# Substitutions in a minibinder against a Chloroflexota transcriptional repressor

The site on this transcriptional repressor from Chloroflexota posed a mixed chemical problem. Its leucines lay among arginines, small polar side chains and exposed loop backbone, so a binder had to cover nonpolar surface while accommodating groups that would otherwise bond to water.

Target sequence: MTCTPTHLASQIQEHGFRLTRQRLAILNILYDSGGHLTPTEVFQRLHVLLPGVTEPTVYRNLDFLRQHGFIHATSTPSGRLEYQIVTHSHHHLTCKICGATIEFEDEHLQPLFARLEEMTGYHLSEHHVTFMGFCPQCKSKGE

Starting binder, 65 residues: GPPLSPAERERVRRQMAMIIIEIPDFGEVRAYVRRLYERNGIPFSEALPLIETVERNDAEAAAEA

Here is the predicted structure of the unmutated complex.
């Protein structure tokens, strides 16, 4: 249902972009890694699967996927980019006082989303929700 | 037998994606995916849109390189 490689592949097509074998493979590599990979690490794994691939083409496809929101990039302390698939729709609980944040999986909200669609007739296209509240430490400060 | 769960269907789609990625010849891709889908009781016609899309887009990308 959520951000699997085949789901993201469908999203690429729905937005009118070309879904190539290389783009599909990059999504699978990032998904299977479960974490962050540098472009060199993506290239190394992709080269095993697609021996004709070149590093410049990998960088171009990573930037394309990032630019259009299919993958997320973060900087390492050394300034290098690492990439992660947007495979886990992460929702947030954020403390209004201290900013502490808890992430939780989309599946915990699916009954709510289904109910809202039923009640309103809307199709909910956004899967990133932040709830604002008070963390356990800050909620007790009023005592 | 019983219909596949959503998770089981997604696992089959993931296996199809790996076949598409790993097998250079799309004729062979079709053959392997047909067996995979038929083994799991899913009509092969459901796999065709992704296979055809990737085949076409790869050809277009190669022509632009």

At the start, binder helix 1 lay against target L24, A25, N28 and L49, while helix 3 followed the target from R18 to R21. All structures and binding outcomes here were computed, not measured. Each design was built on and compared with the baseline, the best design up to that point.

## 1. L50->H

With L50->H in helix 3, the binder was predicted to grip the target far more loosely than the starting baseline. The leucine had only grazed target Q13 and L19, and the histidine variant could not be placed reliably on the target. A polar ring may have disturbed the binder's own packing, but the contacts did not establish a cause.

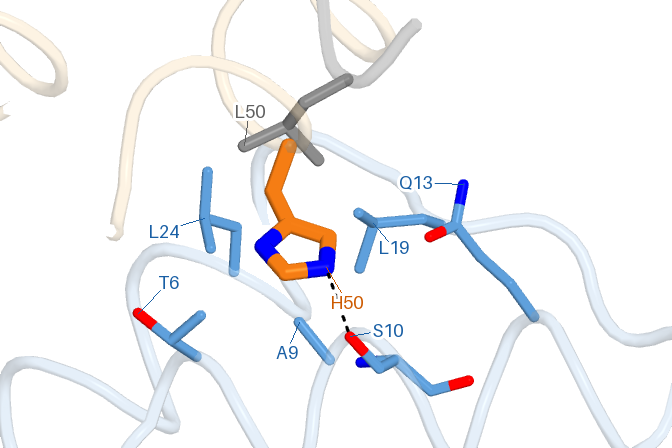
L50->H near target Q13, L19 and L24, with the old side chain gray, the new one orange and target residues blue. Each close-up shows one of several predicted models, with close polar atoms joined by dashes; the description keeps to bonds found in a majority of the models.

## 2. E60->M

For E60->M in helix 3, predicted affinity was similar to the baseline's. Methionine rested against target R18, which the glutamate had hardly reached. The added packing brought no evident benefit, and E60 stayed.

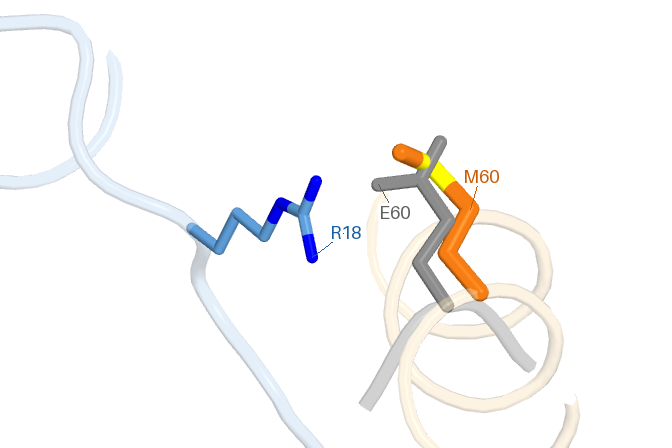
E60->M beside target R18.

## 3. A61->W

With A61->W in helix 3, the modelled association seemed to deteriorate. Alanine had skimmed target R18 and T20, whereas tryptophan lay against target T20 and R23, and binder E60 gained a salt bridge to R18. The bulky ring perhaps suited this polar edge poorly despite the extra contact. Alanine was retained.

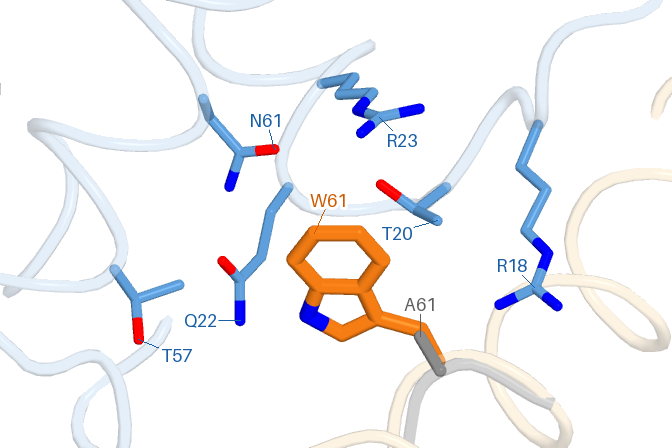
A61->W near target R18, T20 and R23.

## 4. N57->Q

N57->Q in helix 3 was expected to weaken the complex. Glutamine preserved the hydrogen bond to the target L19 backbone and the contact with R18, but no longer packed against L19 or T20. Its extra methylene probably fitted less well so close to the loop, and the substitution was dropped.

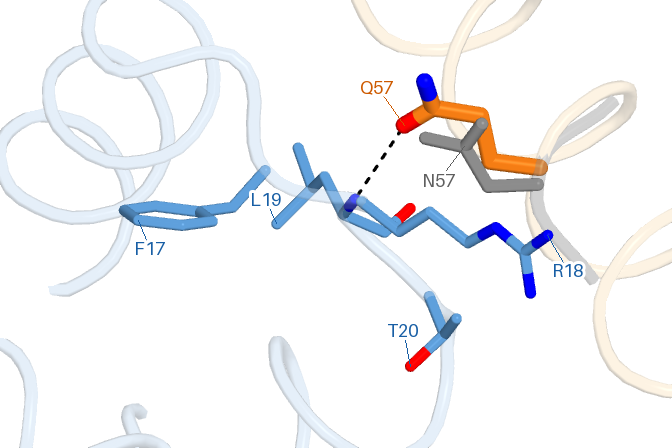
N57->Q beside target R18, L19 and T20.

## 5. E64->D

E64->D, near the end of helix 3, had a neutral influence on computed binding. Either acid formed a salt bridge with target R18, suggesting that the flexible arginine could adjust to a shorter partner. The starting design remained the baseline.

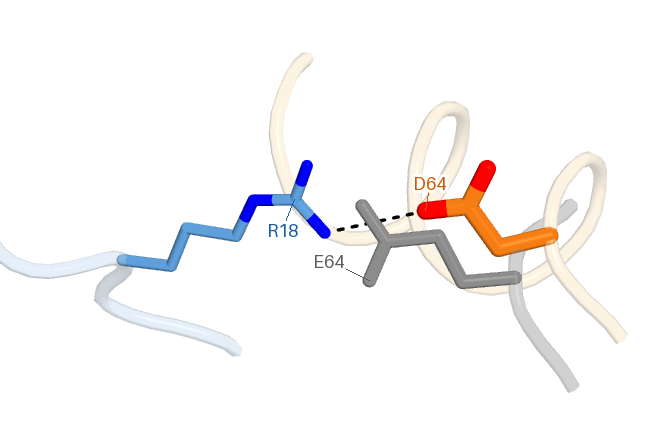
E64->D beside target R18.

## 6. A17->R

The A17->R variant, altered in helix 1, was predicted to engage the target more strongly than the baseline. Alanine had sat against target L24; arginine reached target P5 and hydrogen-bonded to T6 and N28. Binder E22 also met target L49, while binder E10 lost its hydrogen bonds to target T4 and T6, and binder R14 left target Y31. The new polar contacts plausibly outweighed those losses. This design became the baseline.

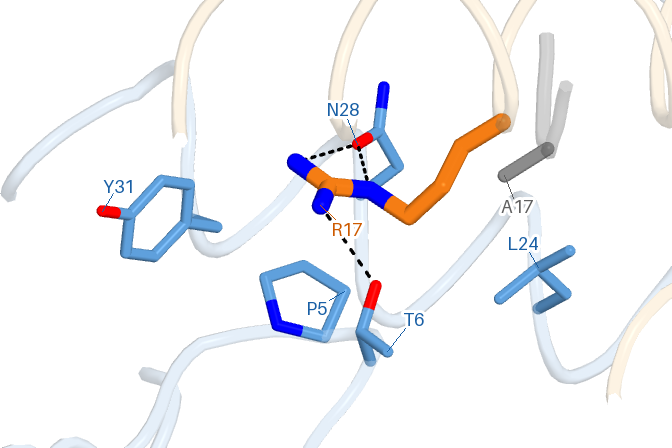
A17->R among target P5, T6, L24 and N28.

## 7. E64->L

Once E64->L was made, the modelled binder gripped the target more tightly than the baseline. The salt bridge to target R18 disappeared, and leucine found no lasting partner, so local contacts did not explain the gain. Elsewhere, binder L50 met target I12, binder E10 shifted from target T4 to P5, and binder R17 traded target P5 and T6 for L24. The substitution was carried forward with R17.

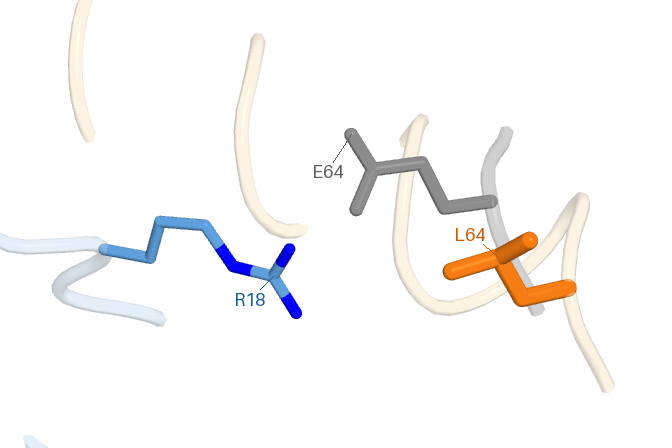
E64->L beside target R18.

## 8. N57->D

Predicted affinity for the N57->D variant was higher than the baseline's. Aspartate kept the packing against target R18 and L19 and the hydrogen bond to the L19 backbone, but gave up T20. Binder E10 and R17 reversed their shifts from design 7.

Aspartate is about the size of asparagine, and its negative charge likely suited a loop flanked by target R18 and R21. Glutamine had also lost T20, so length and charge seemed to separate the outcomes better than that contact did. D57 joined the baseline.

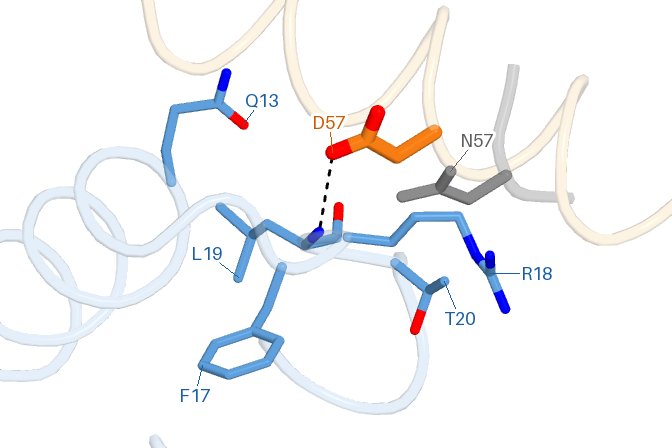
N57->D beside target R18, L19 and T20.

## 9. R13->N and L64->E

With R13->N in helix 1 and L64->E in helix 3, the computed association seemed to improve. Binder R13 had packed against target T6, which the shorter asparagine only brushed, and the restored glutamate recovered its salt bridge to target R18. Neither substitution was tested alone on this baseline, so neither could take the credit, particularly as removing the same salt bridge had accompanied a gain in design 7. Both were kept.

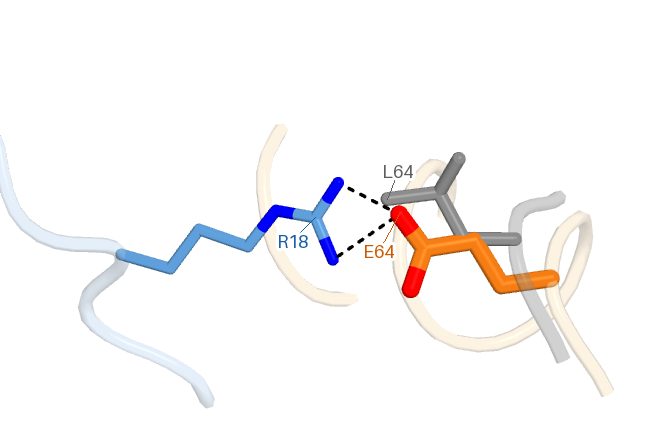
L64->E beside target R18.

## 10. R17->L

R17->L was expected to weaken the complex. Leucine packed against target P5 and L24 but could not replace arginine's hydrogen bonds to T6 and N28, a likely reason for the decline. Binder R14 regained target Y31, while binder I20 and T53 lost their packing against target L24 and L19, respectively. Arginine stayed.

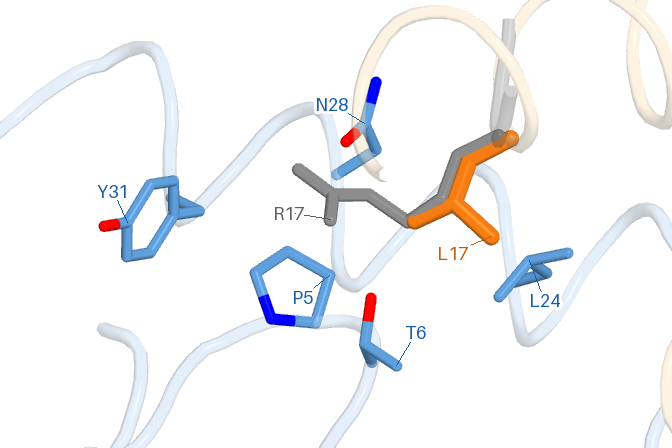
R17->L among target P5, T6, L24 and N28.

## 11. R17->F and V54->L

Together, R17->F and V54->L strongly disfavored predicted binding. Phenylalanine lay against target P5, T6 and L24 without arginine's hydrogen bonds. In helix 3, the larger leucine kept target L19 but exchanged R21 for T20.

Binder E10 gained hydrogen bonds to target T4 and T6, and binder R14 replaced it against target Y31. Binder I20 left target L24, and binder T53 lost its hydrogen bond to target Q13. Both substitutions may have contributed, but their effects could not be separated, and neither was kept.

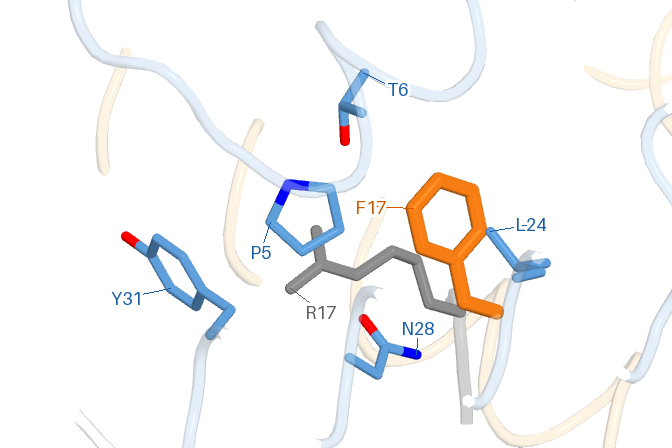
R17->F among target P5, T6, L24 and N28.

## 12. E64->M

The E64->M variant was predicted to engage the target about as strongly as the baseline. Methionine gave up the salt bridge and made only glancing contact with target R18. As in design 7, this ion pair appeared dispensable, perhaps because water competes well at a helix end. The baseline kept E64.

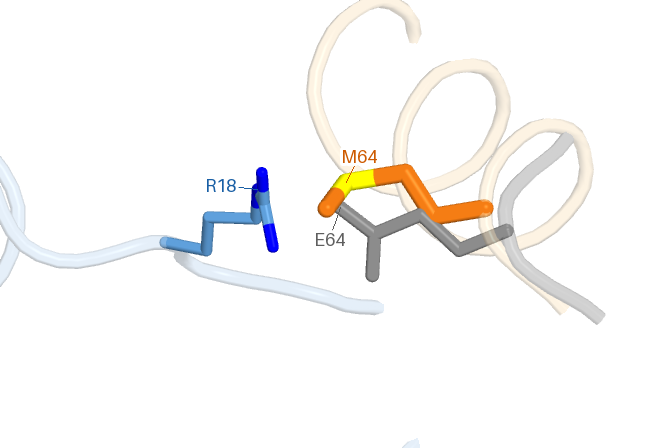
E64->M beside target R18.

## 13. R17->Q

After R17->Q, the modelled grip was about as tight as the baseline's. Glutamine preserved the hydrogen bonds to target T6 and N28 and packed against L24 in place of P5. Binder E10 left target Y31 and bonded to T6, while binder R14 reached target P5 and N28.

Binder I20 and T53 lost the same packing as in design 10, this time without a net penalty. That pointed to hydrogen bonding, more than positive charge, as the useful property at position 17. The baseline was unchanged.

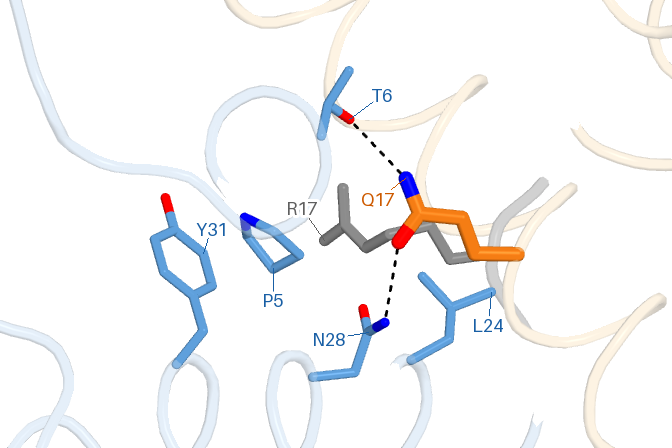
R17->Q among target P5, T6, L24 and N28.

## 14. R17->W

For R17->W, computed affinity was lower than the baseline's. Tryptophan spread across target P5, T6, A9, L24 and N28 but made neither of arginine's hydrogen bonds. Contacts elsewhere changed just as they had with glutamine, strengthening the inference that covering this patch could not substitute for bonding to it. Arginine was retained.

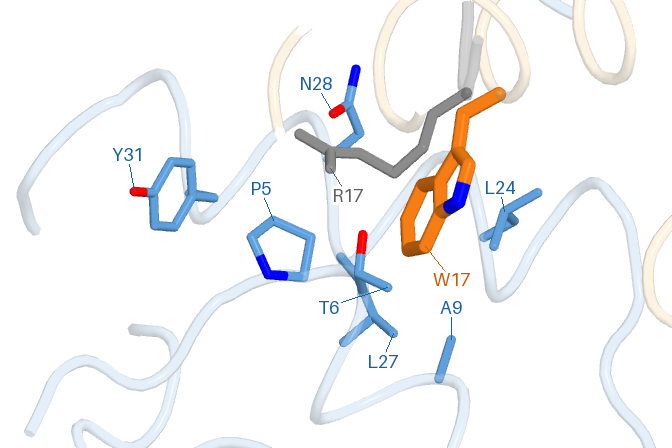
R17->W among target P5, T6, A9, L24 and N28.

## 15. T53->V

With T53->V in helix 3, the predicted association seemed to hold. Valine, similar in shape to threonine, kept the packing against target Q13 and L19 while losing the hydrogen bond to Q13. Shape apparently mattered more than the hydroxyl. T53 stayed.

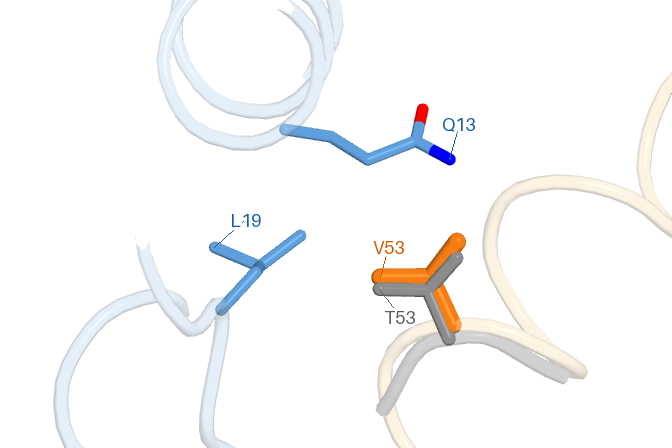
T53->V beside target Q13 and L19.

## 16. F26->M

F26->M in helix 2 was expected to leave the strength of the complex about unchanged. The ring had rested against target R21, which methionine scarcely contacted, and binder I21 gained packing against target N28. Other binder residues around R21 may have made the ring unnecessary. The substitution was not adopted.

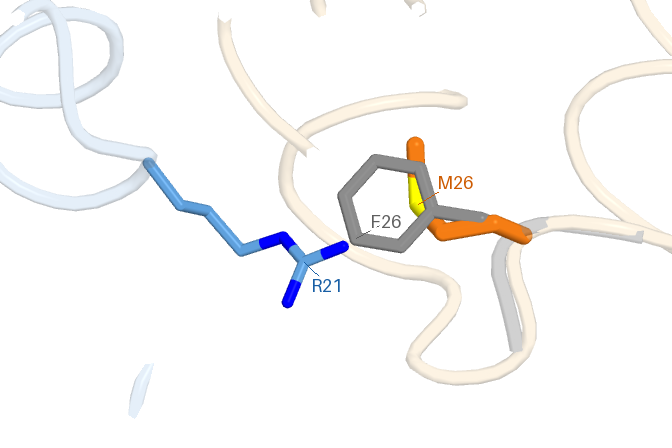
F26->M beside target R21.

## The final design and what the target favored

Design 9 was the best overall, with far better predicted binding than the start and a confidently modelled interface. It carried R13->N, A17->R and N57->D, with position 64 back at glutamate.

Final sequence: GPPLSPAERERVNRQMRMIIIEIPDFGEVRAYVRRLYERNGIPFSEALPLIETVERDDAEAAAEA

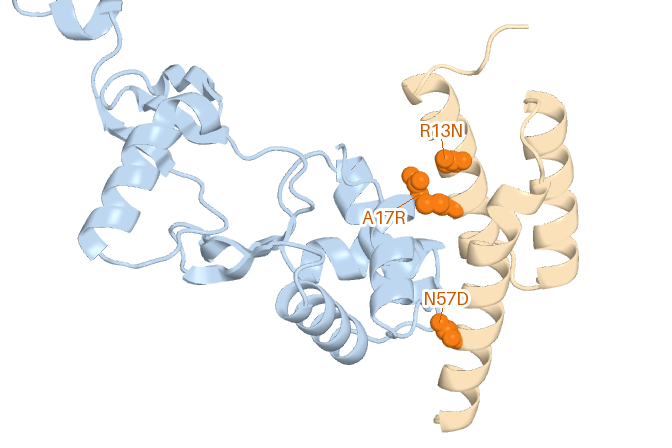
The final complex, with the target pale blue, the binder pale orange and side chains that differ from the start as orange spheres.

On binder helix 1, the predictions favored a long polar side chain at position 17, arginine or glutamine, able to hydrogen-bond to target T6 and N28. On helix 3, they favored a short acid at position 57 against the target L19 backbone, and accepted threonine or valine at 53.

Other parts of the interface were never varied. Binder M18, I20, I21 and E22 covered the patch formed by target L24, A25 and L49, and binder R14 paired with target D32. Target R21 was held by binder D58 and the backbones of I20 and I23.

Binder positions 26, 60 and 64 tolerated the replacements tried, and a salt bridge from 64 was not required. The predictions disfavored leucine or tryptophan at 17, glutamine at 57 and tryptophan at 61, and most strongly histidine at 50 and the pairing of F17 with L54. Overall, they favored polar groups of suitable reach around the existing nonpolar contacts over added bulk.